How does a small protein hold on to a surface that is part grease, part bare backbone and part positive charge? That is the problem posed by this site on TonB, an energy transducer from Porphyromonas. It combines hydrophobic helices, an exposed strand edge, and several arginines and lysines.

The target: MKKALFLGLGLCLLALPGLSPDAQGQQPSSHLQQEDQKIYEVVDTEPGFPGGMSAMMKYLAENIRYPEAAVKAGKQGRVMVSFVVEADGSISHAKVARGISADLNKEALRVVRAMPKWEPGRHQGKVVRTRYVLPVVYRLK

The starting design, a 63-residue minibinder: MEFEVTEEEMEDMLEFLREFWKEMEEAYKKNGKKPRPPIFVFVYPDGRVILLPFWELFKKLLQ

The predicted pose of the binder on its target:
Amino acid sequence: MKKALFLGLGLCLLALPGLSPDAQGQQPSSHLQQEDQKIYEVVDTEPGFPGGMSAMMKYLAENIRYPEAAVKAGKQGRVMVSFVVEADGSISHAKVARGISADLNKEALRVVRAMPKWEPGRHQGKVVRTRYVLPVVYRLK
Amino acid sequence: MEFEVTEEEMEDMLEFLREFWKEMEEAYKKNGKKPRPPIFVFVYPDGRVILLPFWELFKKLLQ
């Protein structure tokens, strides 16, 4: 039995209006800084945790904790950690893009900063600096 | 299949995706490409961690 609700979600993702985004590249490339420092948000091959999903789950299970004070205060929700996977796989510019509380934010950030080097992103055959967003959802149930 | 979610969890994830999608529309405007949903990391007080690559679940549901 198929559930029609799944088709609605899929069509929403595929039915995005055909926006014609003008590249708002208002930065004239008078220096090569833009090319060397460009951080890609959409790439052909996304960066990935070394060893894949199962290795990432193992790392997180061993390292991330739901802070006890947050549990006692009944705090839960989604913390959005944003970071850059550098061309050499190192993690940089890690920050909380959207947070819940200091305890939850700090723990998510700590674990991301302690990660091993990732496999870098690739775009048009080149290894590139890639932004990655990791939603960390703390749930009490 | 390694993904075993309740219908309640599925509804929660769809709500998160809907909210997350609103934020990702700005990236779509700049890039002209559909953004991909992230991998969700669920963290529980008892130490459980669940990774959910939502588009893989979504892909299977479209079969």

The binder lays its first strand along the target's strand edge, with a second strand and two helices packing nearby. Each round makes one substitution in the incumbent, the best design so far. All structures and changes in binding here are predicted, not measured.

Q: After P53R, how well does the design bind?

A: Probably about as well as before. Binder P53, on the second strand, rests against target M53. Arginine keeps that contact in a shifted pose, perhaps using the hydrocarbon part of its side chain. The starting design remains the incumbent.

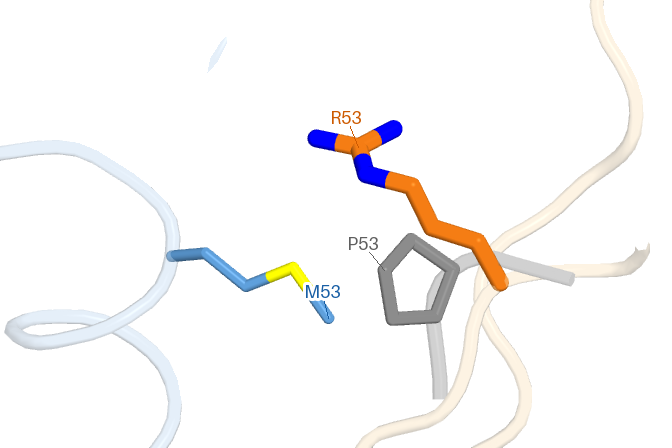
P53R beside target M53, with the old side chain gray, the new one orange and target residues blue. Each close-up shows one of several predicted models, with close polar atoms joined by dashes; some don't hold up in repeat predictions, and the text doesn't count them.

Q: Is P45S likely to harm binding?

A: No, it is likely neutral. In the loop after the first strand, serine touches target Y66, V71 and L140 just as proline does. It adds hydrogen bonds to the backbone of target R139 and K141, but these bring no clear benefit, and proline stays.

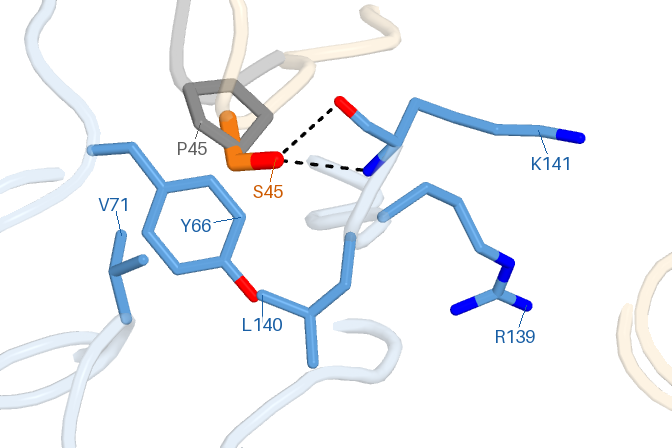
P45S among target Y66, V71, R139, L140 and K141.

Q: Is the K34A variant a poorer binder than the incumbent?

A: No, it is predicted to be a better one. The loop lysine only grazes target L16, and alanine only grazes target V42. The pose shifts, however, bringing binder P35 against target V42 and binder L51 against target L60. The benefit may therefore be indirect, with a smaller side chain letting the binder settle differently. K34A is carried forward.

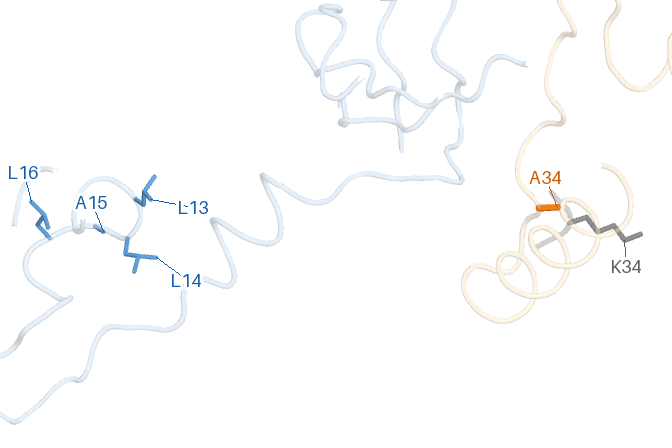
K34A with target L13, L14, A15 and L16.

Q: Is binding lost with F3A?

A: Yes, predicted binding declines. Near the binder's N-terminus, F3 lies against target R139, which alanine scarcely reaches. An aromatic ring offers arginine a broad face, and losing it is the likely cost in this pose.

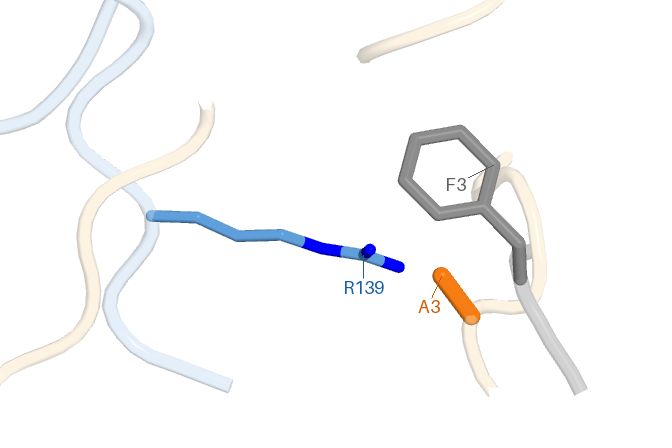
F3A beside target R139.

Q: Is F40Y harmful or helpful?

A: Harmful, according to the prediction. On the first strand, tyrosine keeps phenylalanine's contact with target P135 and adds target V137. Elsewhere, binder K33 loses a hydrogen bond to the backbone of target V43, and binder L51 leaves target L60. Accommodating the hydroxyl may disturb more than it gains.

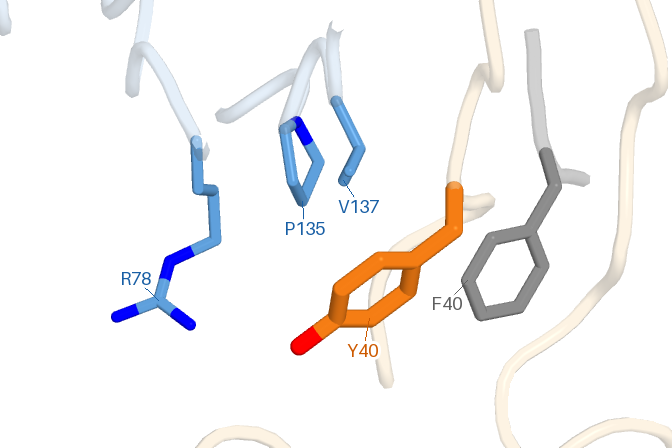
F40Y with target R78, P135 and V137.

Q: What is the verdict on V41Y: a help, a hindrance or neither?

A: A predicted hindrance. This first-strand valine nestles against target L60, L134 and V136. Tyrosine preserves the backbone pairing but trades target V136 for M56, while binder L51 loses target M56 and L60. The larger ring seems to crowd out a neighbor.

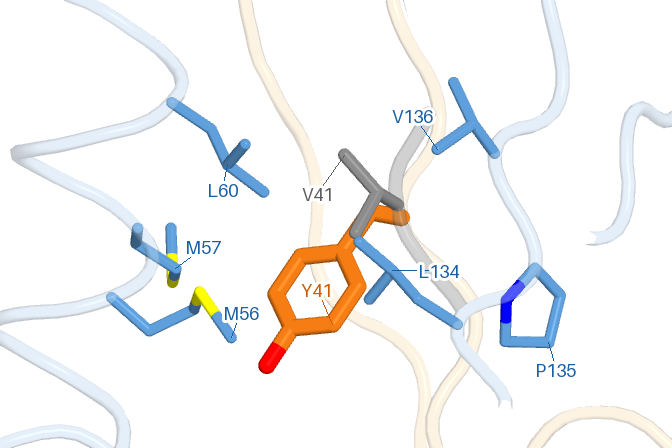
V41Y among target M56, M57, L60, L134, P135 and V136.

Q: After P45S, now alongside K34A, how well does the design bind?

A: Probably better than before. Serine again keeps proline's packing and adds hydrogen bonds to the backbone of target R139 and K141. This time the pose shifts too. Binder E7 forms a salt bridge with target K2, and binder E8 meets target Q76 and R139, while binder F3 and E4 release R139.

Since the same local bonds give no advantage in the earlier round, the gain plausibly depends on the wider rearrangement. The incumbent now carries K34A and P45S.

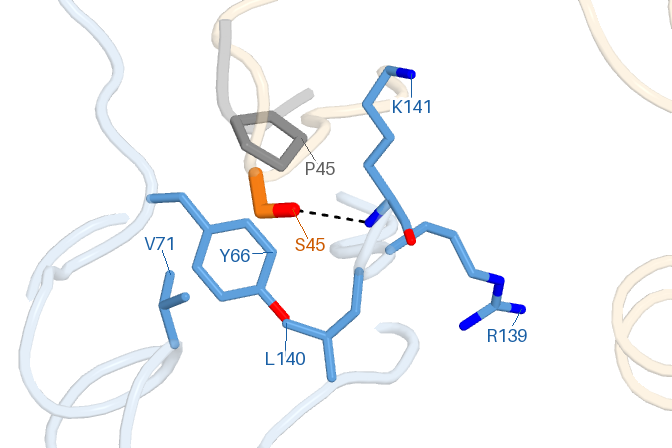
P45S with target Y66, V71, R139, L140 and K141, the old binder laid onto the new pose.

Q: Is V49D likely to harm binding?

A: Yes, it is likely very harmful. On the second strand, valine sits against target L60, A61 and I64. Aspartate hardly reaches the last two, and the pose moves. A carboxylate is costly to strip of water, and these nonpolar side chains presumably offer nothing in return.

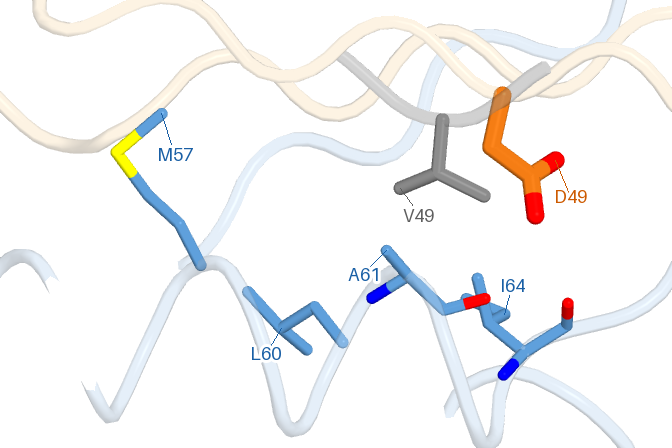
V49D with target M57, L60, A61 and I64.

Q: Does Y44F make a poorer binder than the incumbent?

A: Yes, it is computed to be poorer. Either ring at this first-strand position lies against target R139, and the hydroxyl has no evident bonding partner, so the local contacts don't explain the result. Losses elsewhere, including the salt bridge from binder E11 to target K2, may contribute.

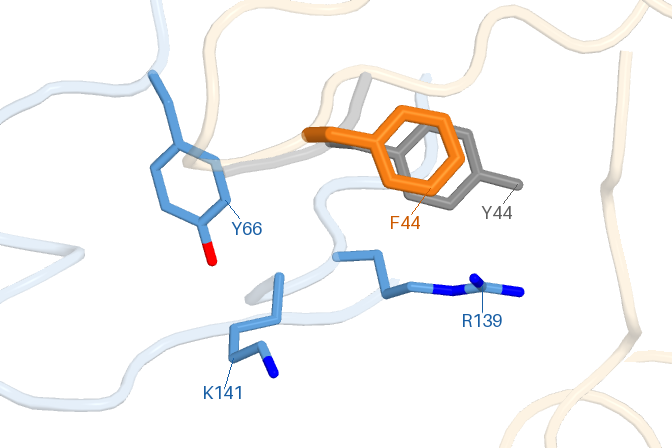
Y44F with target Y66, R139 and K141.

Q: Is binding lost when P53R is made in the current incumbent?

A: No, it is predicted to be preserved. Arginine again takes over proline's contact with target M53, and the pose shifts. Binder E8 lets go of target Q76 and R139, while binder R36 meets target E46. The exchange seems to even out, and the incumbent stands.

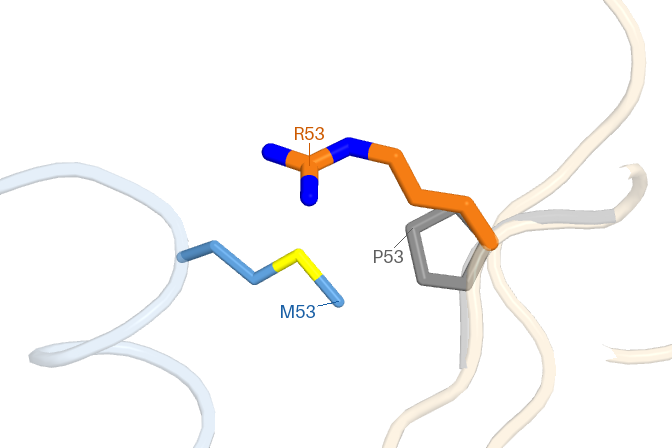
P53R beside target M53.

Q: Is F16E harmful or helpful?

A: Very harmful, as modelled. On the first helix, F16 covers target R78 and M80. Glutamate forms salt bridges with target R78 and R139 and touches V137, but gives up M80 as the pose shifts. Pairing charges looks attractive, yet it apparently cannot replace the ring's packing.

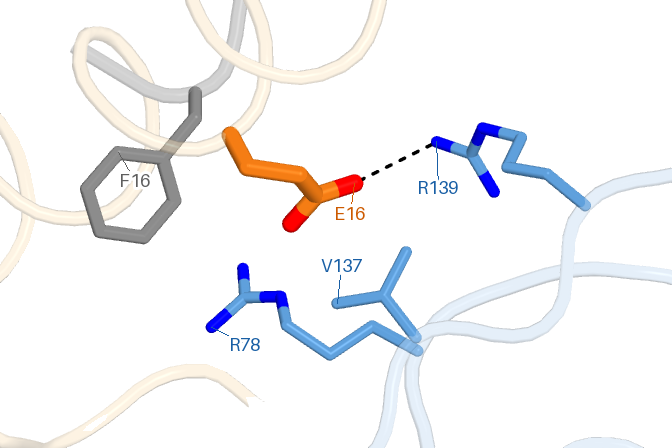
F16E with target R78, V137 and R139, the old binder laid onto the new pose.

Q: Would you call I39Y a help, a hindrance or neither?

A: A large hindrance to predicted binding. This first-strand isoleucine touches target M53, and tyrosine reaches target M56 as well. The pose changes, though, and the first helix swaps its polar partners. The ring may be too bulky for the original fit.

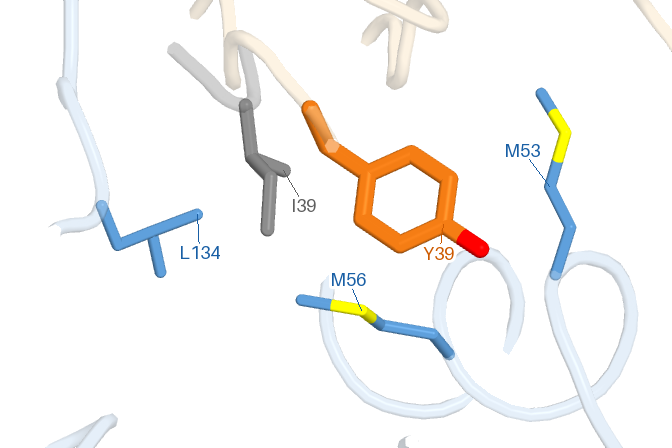
I39Y with target M53, M56 and L134, the old binder laid onto the new pose.

Q: After S45L, how well does the design bind?

A: Probably about as well as before. Leucine keeps the loop's contacts with target Y66, V71 and L140 but drops serine's hydrogen bonds, while binder E4 regains one to target R139. This suggests that serine's bonds are replaceable. With no clear gain, serine stays.

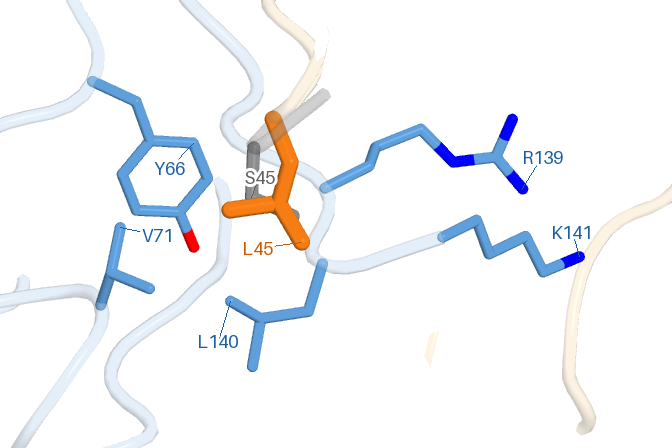
S45L among target Y66, V71, R139, L140 and K141.

Q: Is W55F likely to hurt binding?

A: No, it is likely neutral. On the second helix, tryptophan spans target L13 and L14, whereas phenylalanine touches only L14. A smaller aromatic seems sufficient for this greasy patch, but the incumbent keeps its tryptophan.

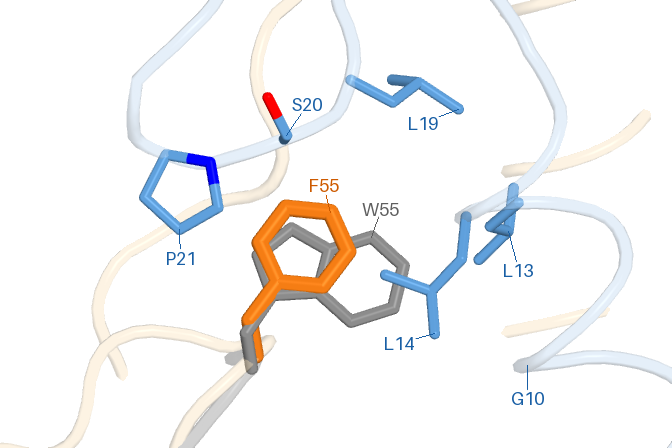
W55F with target G10, L13, L14, L19, S20 and P21.

Q: Is the L61V variant a poorer binder than the incumbent?

A: Yes, it is expected to be poorer. Near the end of the second helix, leucine leans on target F6. Valine finds no lasting contact, and the pose shifts. It is both shorter and less suited to helices, and either could matter.

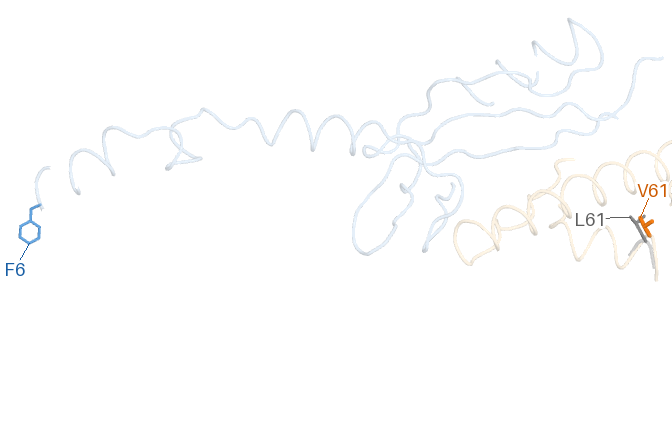
L61V beside target F6.

Q: Is binding lost with L61H?

A: Yes, predicted binding falls sharply. Histidine also loses target F6 and finds no stable partner in the altered pose. Taken with valine, this suggests that the position needs both reach and hydrophobicity.

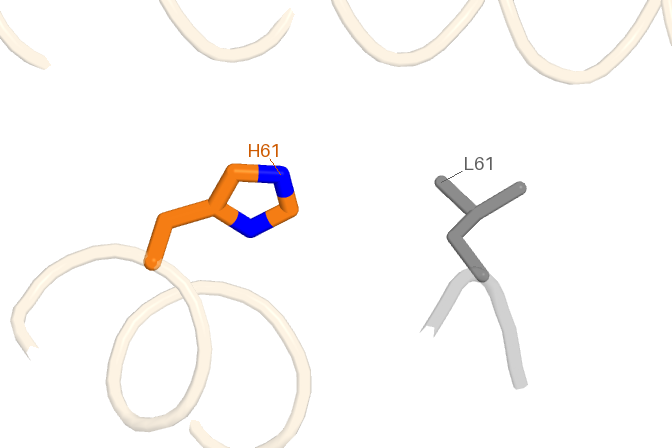
L61H, with the old binder laid onto the new pose and no target residue close enough to draw.

Q: Is E9Y harmful or helpful?

A: Very harmful, the prediction says. On the first helix, E9 lies against target R139 and forms a salt bridge with it. Tyrosine keeps the contact but cannot pair charges, which is the likeliest cost. Binder W21 also loses target L13, and binder L51 loses target M53.

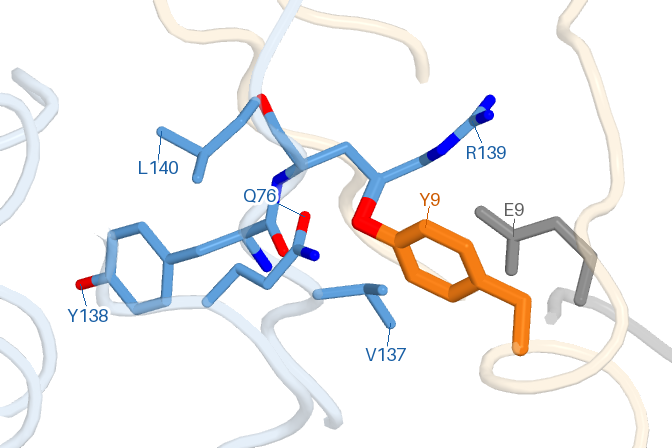
E9Y with target Q76, V137, Y138, R139 and L140.

The best design overall carries K34A and P45S. It is predicted to bind far better than the starting design, and its interface is modelled with confidence.

Its sequence: MEFEVTEEEMEDMLEFLREFWKEMEEAYKKNGKAPRPPIFVFVYSDGRVILLPFWELFKKLLQ

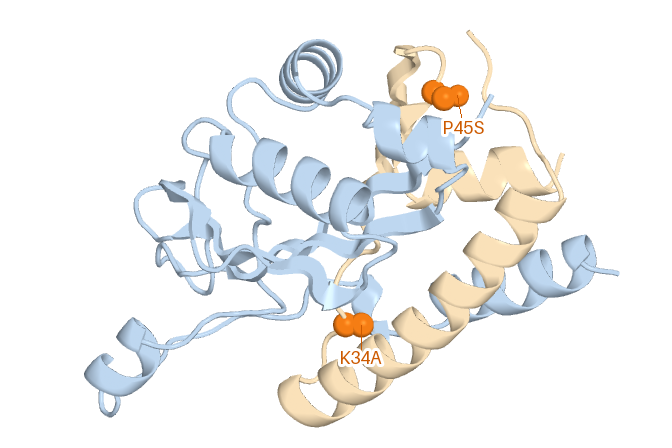
The final complex, with the target pale blue, the binder pale orange and the side chains changed by K34A and P45S as orange spheres.

So what does this target want? The predictions favor a binder strand whose V41 and V43 pair with the backbone of target P135, V137 and R139. Around it, they favor aliphatic side chains at binder positions 39, 41 and 49, phenylalanine at 40 and tyrosine at 44. On the helices, they prefer a ring at 16 against target R78 and M80, leucine at 61 against target F6, and an acid at 9 facing target R139.

In the binder's loops, alanine at 34 and serine at 45 do well together, although 45 also accepts leucine. Positions 53 and 55 tolerate the alternatives tried. The predictions argue against tyrosine at 9, 39, 40 or 41, an acid at 16 or 49, and a shorter or more polar side chain at 61. Trimming binder F3 also looks costly, at least while it rests on target R139.